The starting design was a nanobody of 121 residues, set against a largely helical patch on a Bet v I/Major latex protein domain-containing protein from jujube (Ziziphus jujuba). All structures and binding effects described here were computed, not measured.

Target: MEVYKYEDYVHIPNICPHKFFKAYCKNHGGITKRVGSRHVENLKGSGGVGTVRKIRWQNGGRLCHETHTITTIDEVKLTYCYTVSESHVLTGRVERASYETTFSPHAGGVRIKKVARYHHDGVETIEVLAKAHIQEIFEHYHSVGHHLRQNPDDY

Starting binder: QVQLQESGGGLEQPGGSLRLSCATSGVTGFILAIGWYRQAPGKQRELVATFFATKSIKYADFVEGRFTISRDNAKNTVYLQMNGLRPEDTAVYYCHAAVLDSRTFSFEEYWGQGTQVTVSS

Here is the predicted structure of the unmutated complex.
């Protein structure tokens, strides 16, 4: 069993970090329509640490889903951590993944730092798969930012 | 069914050039990443270069600016231009694609059969 750590950043303009953090914690950004609506269902818990969430969305006409377990919510550091037990990234290649997401001010918007750890059994392409997956997540964050700018009274 | 077919390998002298081609067909989804790996005798297969759907590019450190990856969408082909070849570049070069398949929940990976590059010592 090997662990691959991948870290990257994205900048989302004209959204305050606290607002993006609240949207992420509440619905995991499940209100955007850019790639398809993300629907969030709490399978266990009510949104705090230990909550298990099923997240569903459409991509290219297919229903995608991930199952997340919240491990950290830090409202002072604006940090949200979770583990993933089901995901299109995990199928047959990665045994589990964990994510640390931190929101901070940058140039009038929010800088989102994503630290991912993939537990895999010697996947030779893990660097490419990790980067591709995180870039997909960042595209989703841009869609959430667009929604929040268009709906300033949300969150 | 996704197929990747490599061509353009061969024998070169140190400092020489080769251009590898990877023709893609049968893609029923969205290519998230496509690029090249290589495997020298007795070594593990390693990343050379990858072109991502976001148009960002990742090169392995050992490339040191000598190789360039590019894409011709009209021909559904990805190229690796290899300049300044060295004996240590001798390997089988494999095309690799990571595809978000429109029919499954996961990334699907596809490999070509490989093309041999030999740089004389």

Residues are numbered sequentially along each chain, not by an antibody scheme. The binder's CDR2 lay along a target helix, with Phe52 against Val128, Lys131, Ala132 and Gln135. In CDR3, Phe107 nestled among target Val89, Leu129, Ala132 and His133, and Glu109 formed a salt bridge with Arg93. Framework residues covered target Glu124 and Thr125. Each step made replacements in the running best, initially this design.

## Step 1: positions 52, 105 and 109

With phenylalanine 52 to tyrosine, phenylalanine 105 to isoleucine and glutamate 109 to lysine, predicted affinity moved sharply downward. No reliable pose emerged. Lysine may have been repelled by target Arg93, but the changes to Phe52, on the helix, and Phe105, beside target Leu63 and Cys64, could also have contributed.

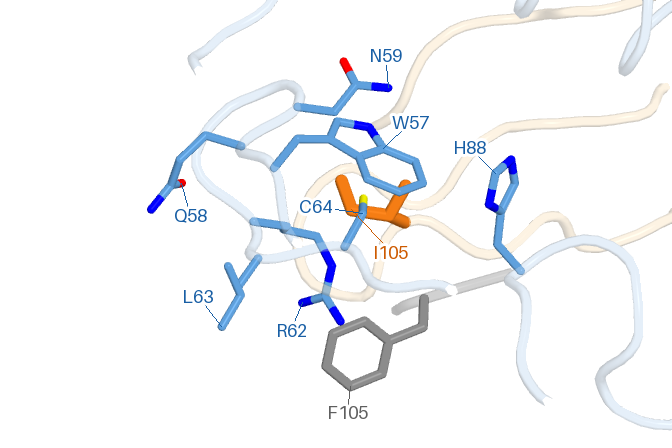
Phenylalanine 105 to isoleucine, overlaid on the earlier pose near target Leu63 and Cys64, with the old side chain gray, the new one orange and target residues blue. These views use one predicted model apiece and draw its polar contacts as dashes; the text follows the consensus of the predictions, so the two can differ.

## Step 2: positions 52 and 109

For phenylalanine 52 to glycine with glutamate 109 to proline, predicted binding was much lower. The binder could not be placed with confidence. Glycine removed the ring covering the target helix and proline removed the charge facing Arg93; either might have been responsible.

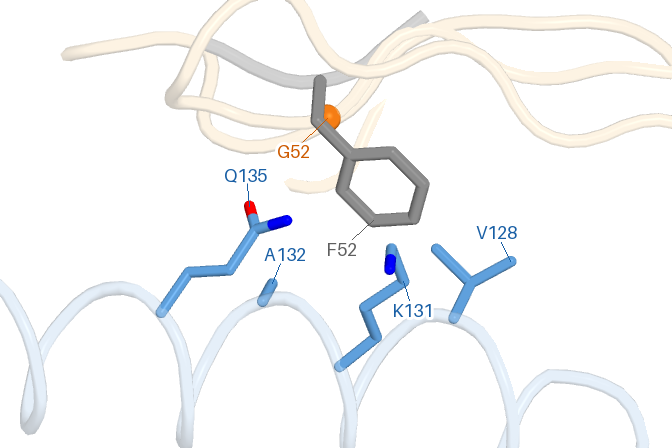
Phenylalanine 52 to glycine, overlaid on the earlier pose beside target Val128, Lys131, Ala132 and Gln135.

## Step 3: positions 107 and 108

Phenylalanine 107 to histidine with glutamate 108 to valine appeared to impair modelled binding. His107 still touched target Val89 and His133, but lost Leu129, Ala132 and the backbone hydrogen bonds to His88 and Arg93. Glu108 had only grazed Arg93, so the smaller, more polar ring was the likelier cause, though it was not tested alone.

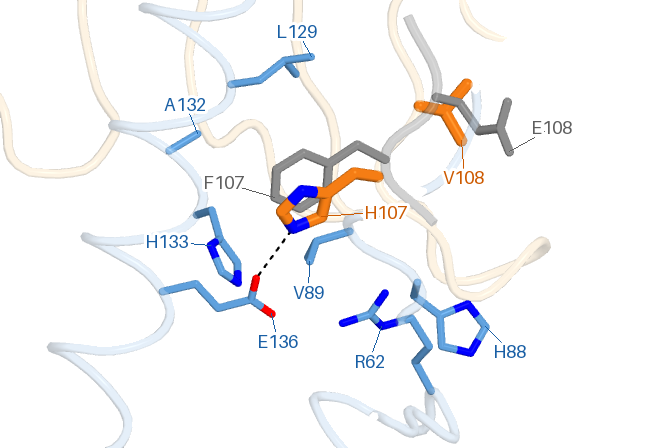
Phenylalanine 107 to histidine and glutamate 108 to valine, with target Val89, Leu129, Ala132 and His133.

## Step 4: position 106

The serine 106 to arginine variant gained predicted affinity. Serine had rested against target His88, whereas arginine hydrogen-bonded to the backbone of Leu90. The longer side chain's reach probably outweighed the loss of Phe107's contact with Ala132. This variant became the running best.

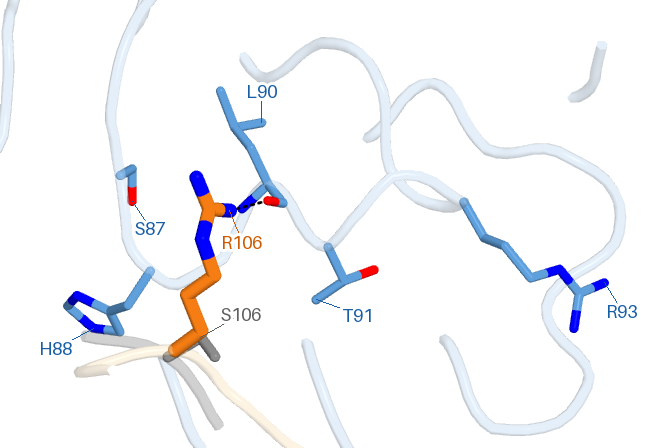
Serine 106 to arginine, near target His88, Leu90 and Thr91.

## Step 5: position 102

Under serine 102 to glycine, predicted affinity moved downward. Both residues only brushed target Arg62, and binder Phe105 gained contact with that arginine. The contacts did not explain the decline; glycine may have loosened CDR3.

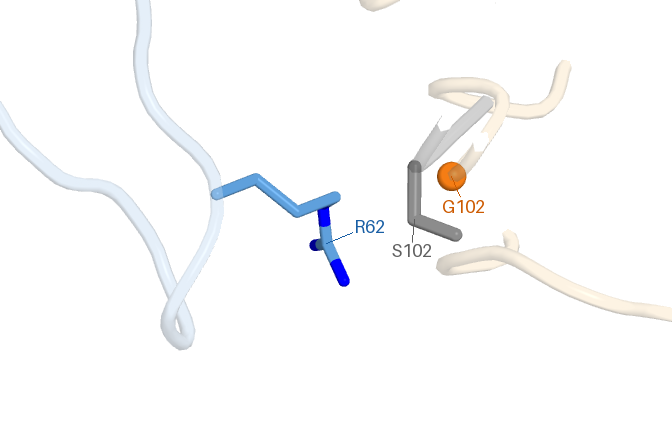
Serine 102 to glycine, beside target Arg62.

## Step 6: position 50

For threonine 50 to asparagine, computed binding was far lower. This CDR2 position still met target Val128, but the binder's Leu47 no longer did. A polar amide presumably suited that hydrophobic spot less well than threonine's methyl-bearing branch.

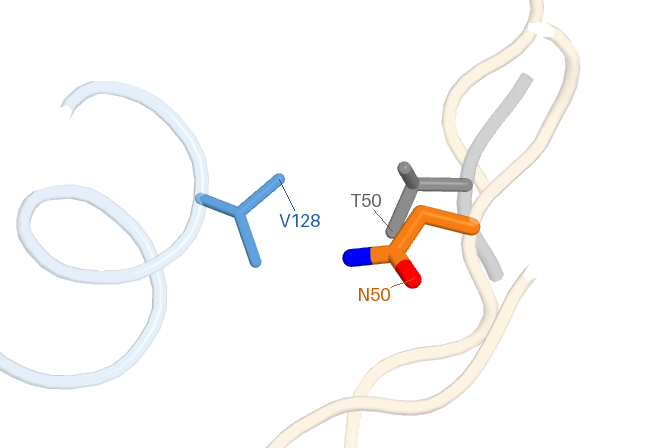
Threonine 50 to asparagine, beside target Val128.

## Step 7: positions 106 and 109

Arginine 106 to histidine with glutamate 109 to aspartate appeared to impair predicted binding severely. Histidine lost the hydrogen bond to target Leu90 and only skimmed His88 and Thr91. In the running best, Glu109 had hydrogen-bonded to Thr125 and touched Leu129; aspartate kept that bond and paired with Arg93. The contacts cast more suspicion on histidine.

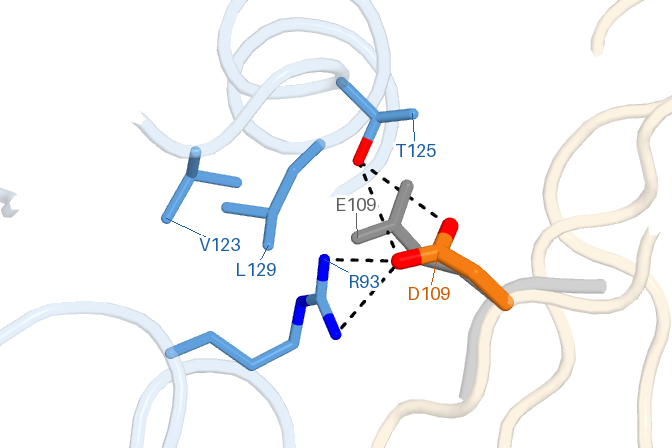
Glutamate 109 to aspartate, with target Arg93, Thr125 and Leu129.

## Step 8: position 109

The glutamate 109 to methionine variant lost much of its predicted affinity. Methionine lay against target Thr125 and Leu129 without glutamate's hydrogen bond. Although binder His96 now bonded to Thr125, Leu47, Thr50 and Phe52 all lost contact with Val128. The acidic group therefore seemed to help seat the whole binder.

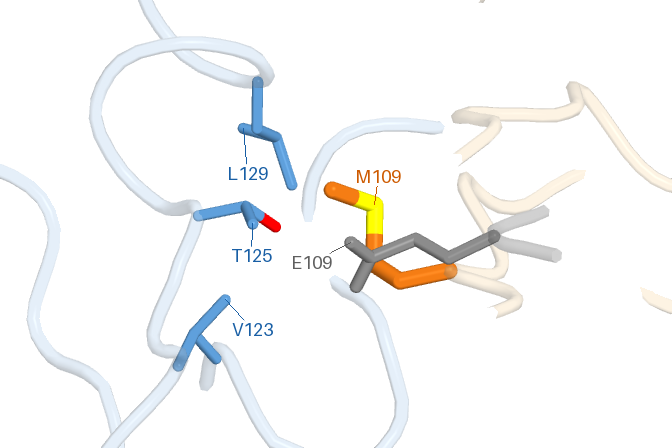
Glutamate 109 to methionine, with target Thr125 and Leu129.

## Step 9: positions 54, 106 and 107

Under threonine 54 to proline, arginine 106 to methionine and phenylalanine 107 to glycine, predicted affinity fell steeply. No dependable pose was found. Together these removed the groups that had hydrogen-bonded to target Gln135 and Leu90, and the ring against Val89 and His133, so no single cause could be assigned.

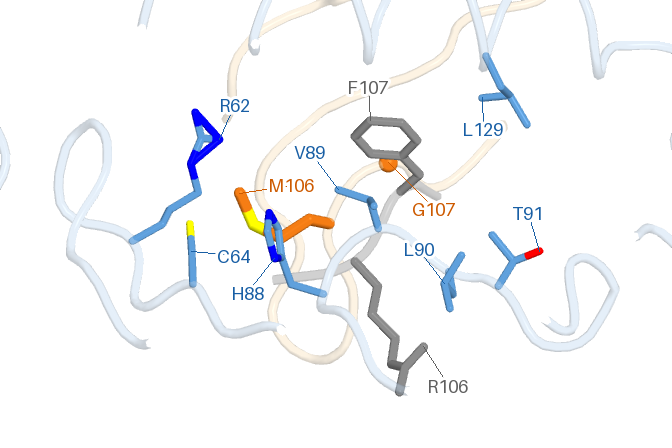
Arginine 106 to methionine and phenylalanine 107 to glycine, near target His88, Val89 and Leu90.

## Step 10: positions 102 and 105

For serine 102 to threonine with phenylalanine 105 to leucine, predicted binding was roughly steady. Threonine sat closer against target Arg62. Phe105 had by now only fringed His65 and His88, whereas leucine met Leu63 and Cys64 and made a backbone hydrogen bond to His88. The added contacts brought no clear benefit, and the running best was retained.

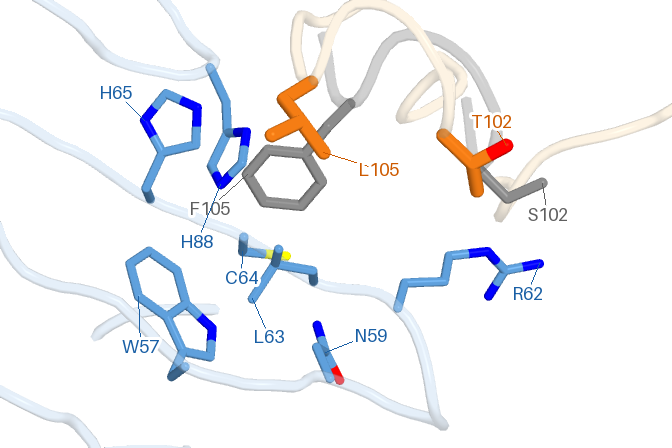
Phenylalanine 105 to leucine and serine 102 to threonine, with target Arg62, Leu63, Cys64 and His88.

## Step 11: positions 32 and 102

Leucine 32 to phenylalanine with serine 102 to alanine appeared to weaken modelled binding greatly. In CDR1, leucine had scarcely reached target Ala132, while phenylalanine pressed against Ala132 and Glu136. Alanine made closer contact with Arg62. A nonpolar ring may have suited Glu136 poorly, or the serine hydroxyl may have mattered.

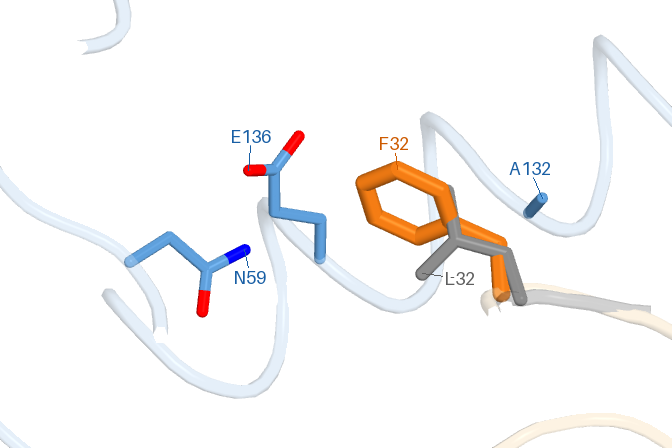
Leucine 32 to phenylalanine, beside target Ala132 and Glu136.

## Step 12: position 54

The threonine 54 to glycine variant lost predicted affinity. Threonine had both leaned on target Gln135 and hydrogen-bonded to it. Glycine left only a faint contact, which probably accounted for the decline.

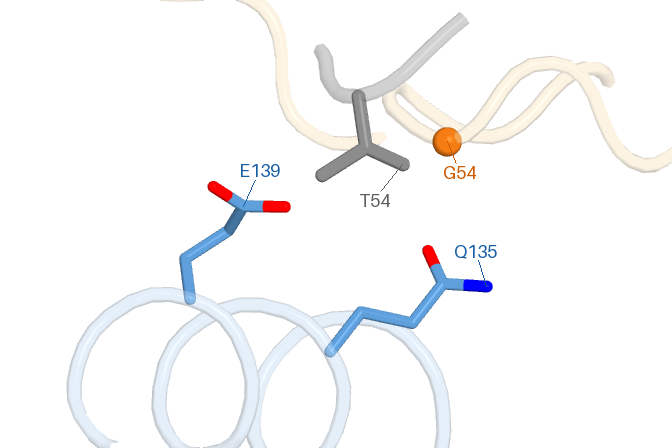
Threonine 54 to glycine, near target Gln135 and Glu139.

## Step 13: position 96

Under histidine 96 to glutamate, predicted affinity moved far downward. Histidine, at the base of CDR3, had rested on target Thr125, and the variant gave no trustworthy pose. A negative charge may have been costly to bury there, near the target's acidic Glu124.

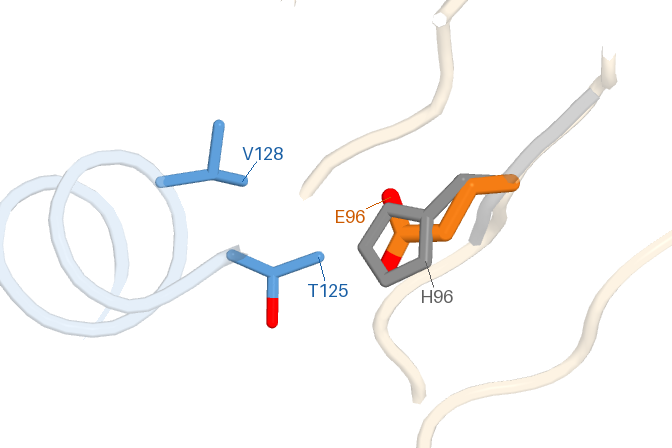
Histidine 96 to glutamate, overlaid on the earlier pose near target Thr125 and Val128.

## Step 14: position 52

For phenylalanine 52 to glutamine, predicted binding was far lower. The complex again had no convincing pose. Made alone, this replacement suggested that a flexible polar side chain could not stand in for the broad ring covering target Val128, Lys131, Ala132 and Gln135.

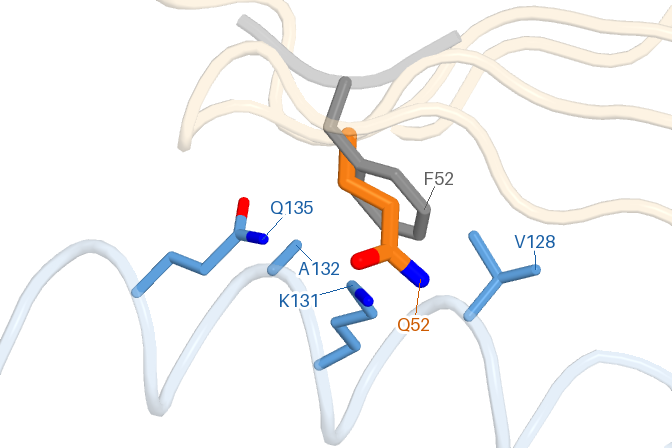
Phenylalanine 52 to glutamine, overlaid on the earlier pose beside target Val128, Lys131, Ala132 and Gln135.

## Step 15: positions 30 and 32

Phenylalanine 30 to arginine with leucine 32 to arginine appeared to improve predicted binding. These CDR1 positions had made little contact. Now both arginines formed salt bridges with target Glu136, and Arg32 also reached Glu139. Binder Phe107 regained Ala132 but lost Val89 and its backbone bond to His88. Charge complementarity probably outweighed those losses, and the pair entered the running best.

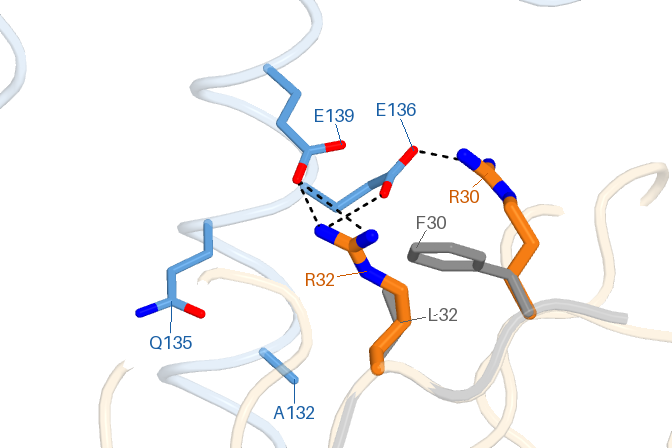
Leucine 32 and phenylalanine 30 to arginine, with the old binder overlaid on the new pose beside target Glu136 and Glu139.

## Step 16: positions 98, 101 and 109

The variant with alanine 98 to leucine, aspartate 101 to serine and glutamate 109 to aspartate gained predicted affinity. Alanine had hardly reached target Leu129, whereas leucine met both Val128 and Leu129. Asp109 kept the hydrogen bond to Thr125 and added a salt bridge with Arg93, and binder Phe107 recovered Val89. Position 101 made no lasting contact before or after.

Credit could not be divided, and all three were carried forward. Aspartate's presence here also suggested that histidine had caused the decline in step 7.

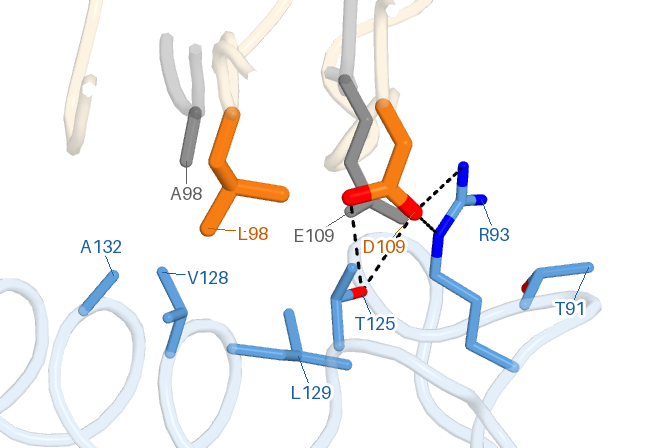
Glutamate 109 to aspartate and alanine 98 to leucine, with target Arg93, Thr125, Val128 and Leu129.

## The final design and its target

The best design combined the replacements of steps 4, 15 and 16. Its predicted binding was far better than at the start, and its interface was modelled with confidence.

Final binder: QVQLQESGGGLEQPGGSLRLSCATSGVTGRIRAIGWYRQAPGKQRELVATFFATKSIKYADFVEGRFTISRDNAKNTVYLQMNGLRPEDTAVYYCHALVLSSRTFRFEDYWGQGTQVTVSS

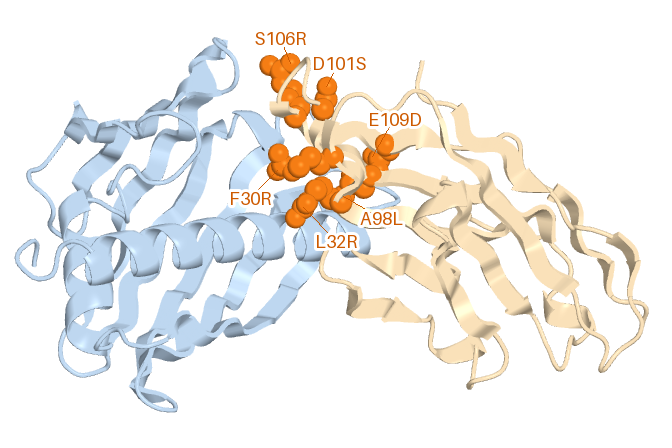
The final complex, with the target pale blue, the binder pale orange and side chains that differ from the start as orange spheres.

The predictions favored a hydrophobic center with matched polar groups around it. On the binder, that meant phenylalanines at 52 and 107, Thr50 beside target Val128, and probably Leu98 over Val128 and Leu129. Around them, the favored residues were arginines at 30 and 32 facing target Glu136 and Glu139, an acid at 109 facing Arg93 and Thr125, Thr54 bonded to Gln135, and His96 on Thr125. Arginine was also preferred at 106, where it finally lay against target His88 and Thr91.

The predictions disfavored polar amides at binder positions 50 and 52, an acid at 96, a hydrophobic substitute at 109, and glycine at 54 or 102. Shrinking the ring at 107 also looked unfavorable, though it was tried only alongside other replacements.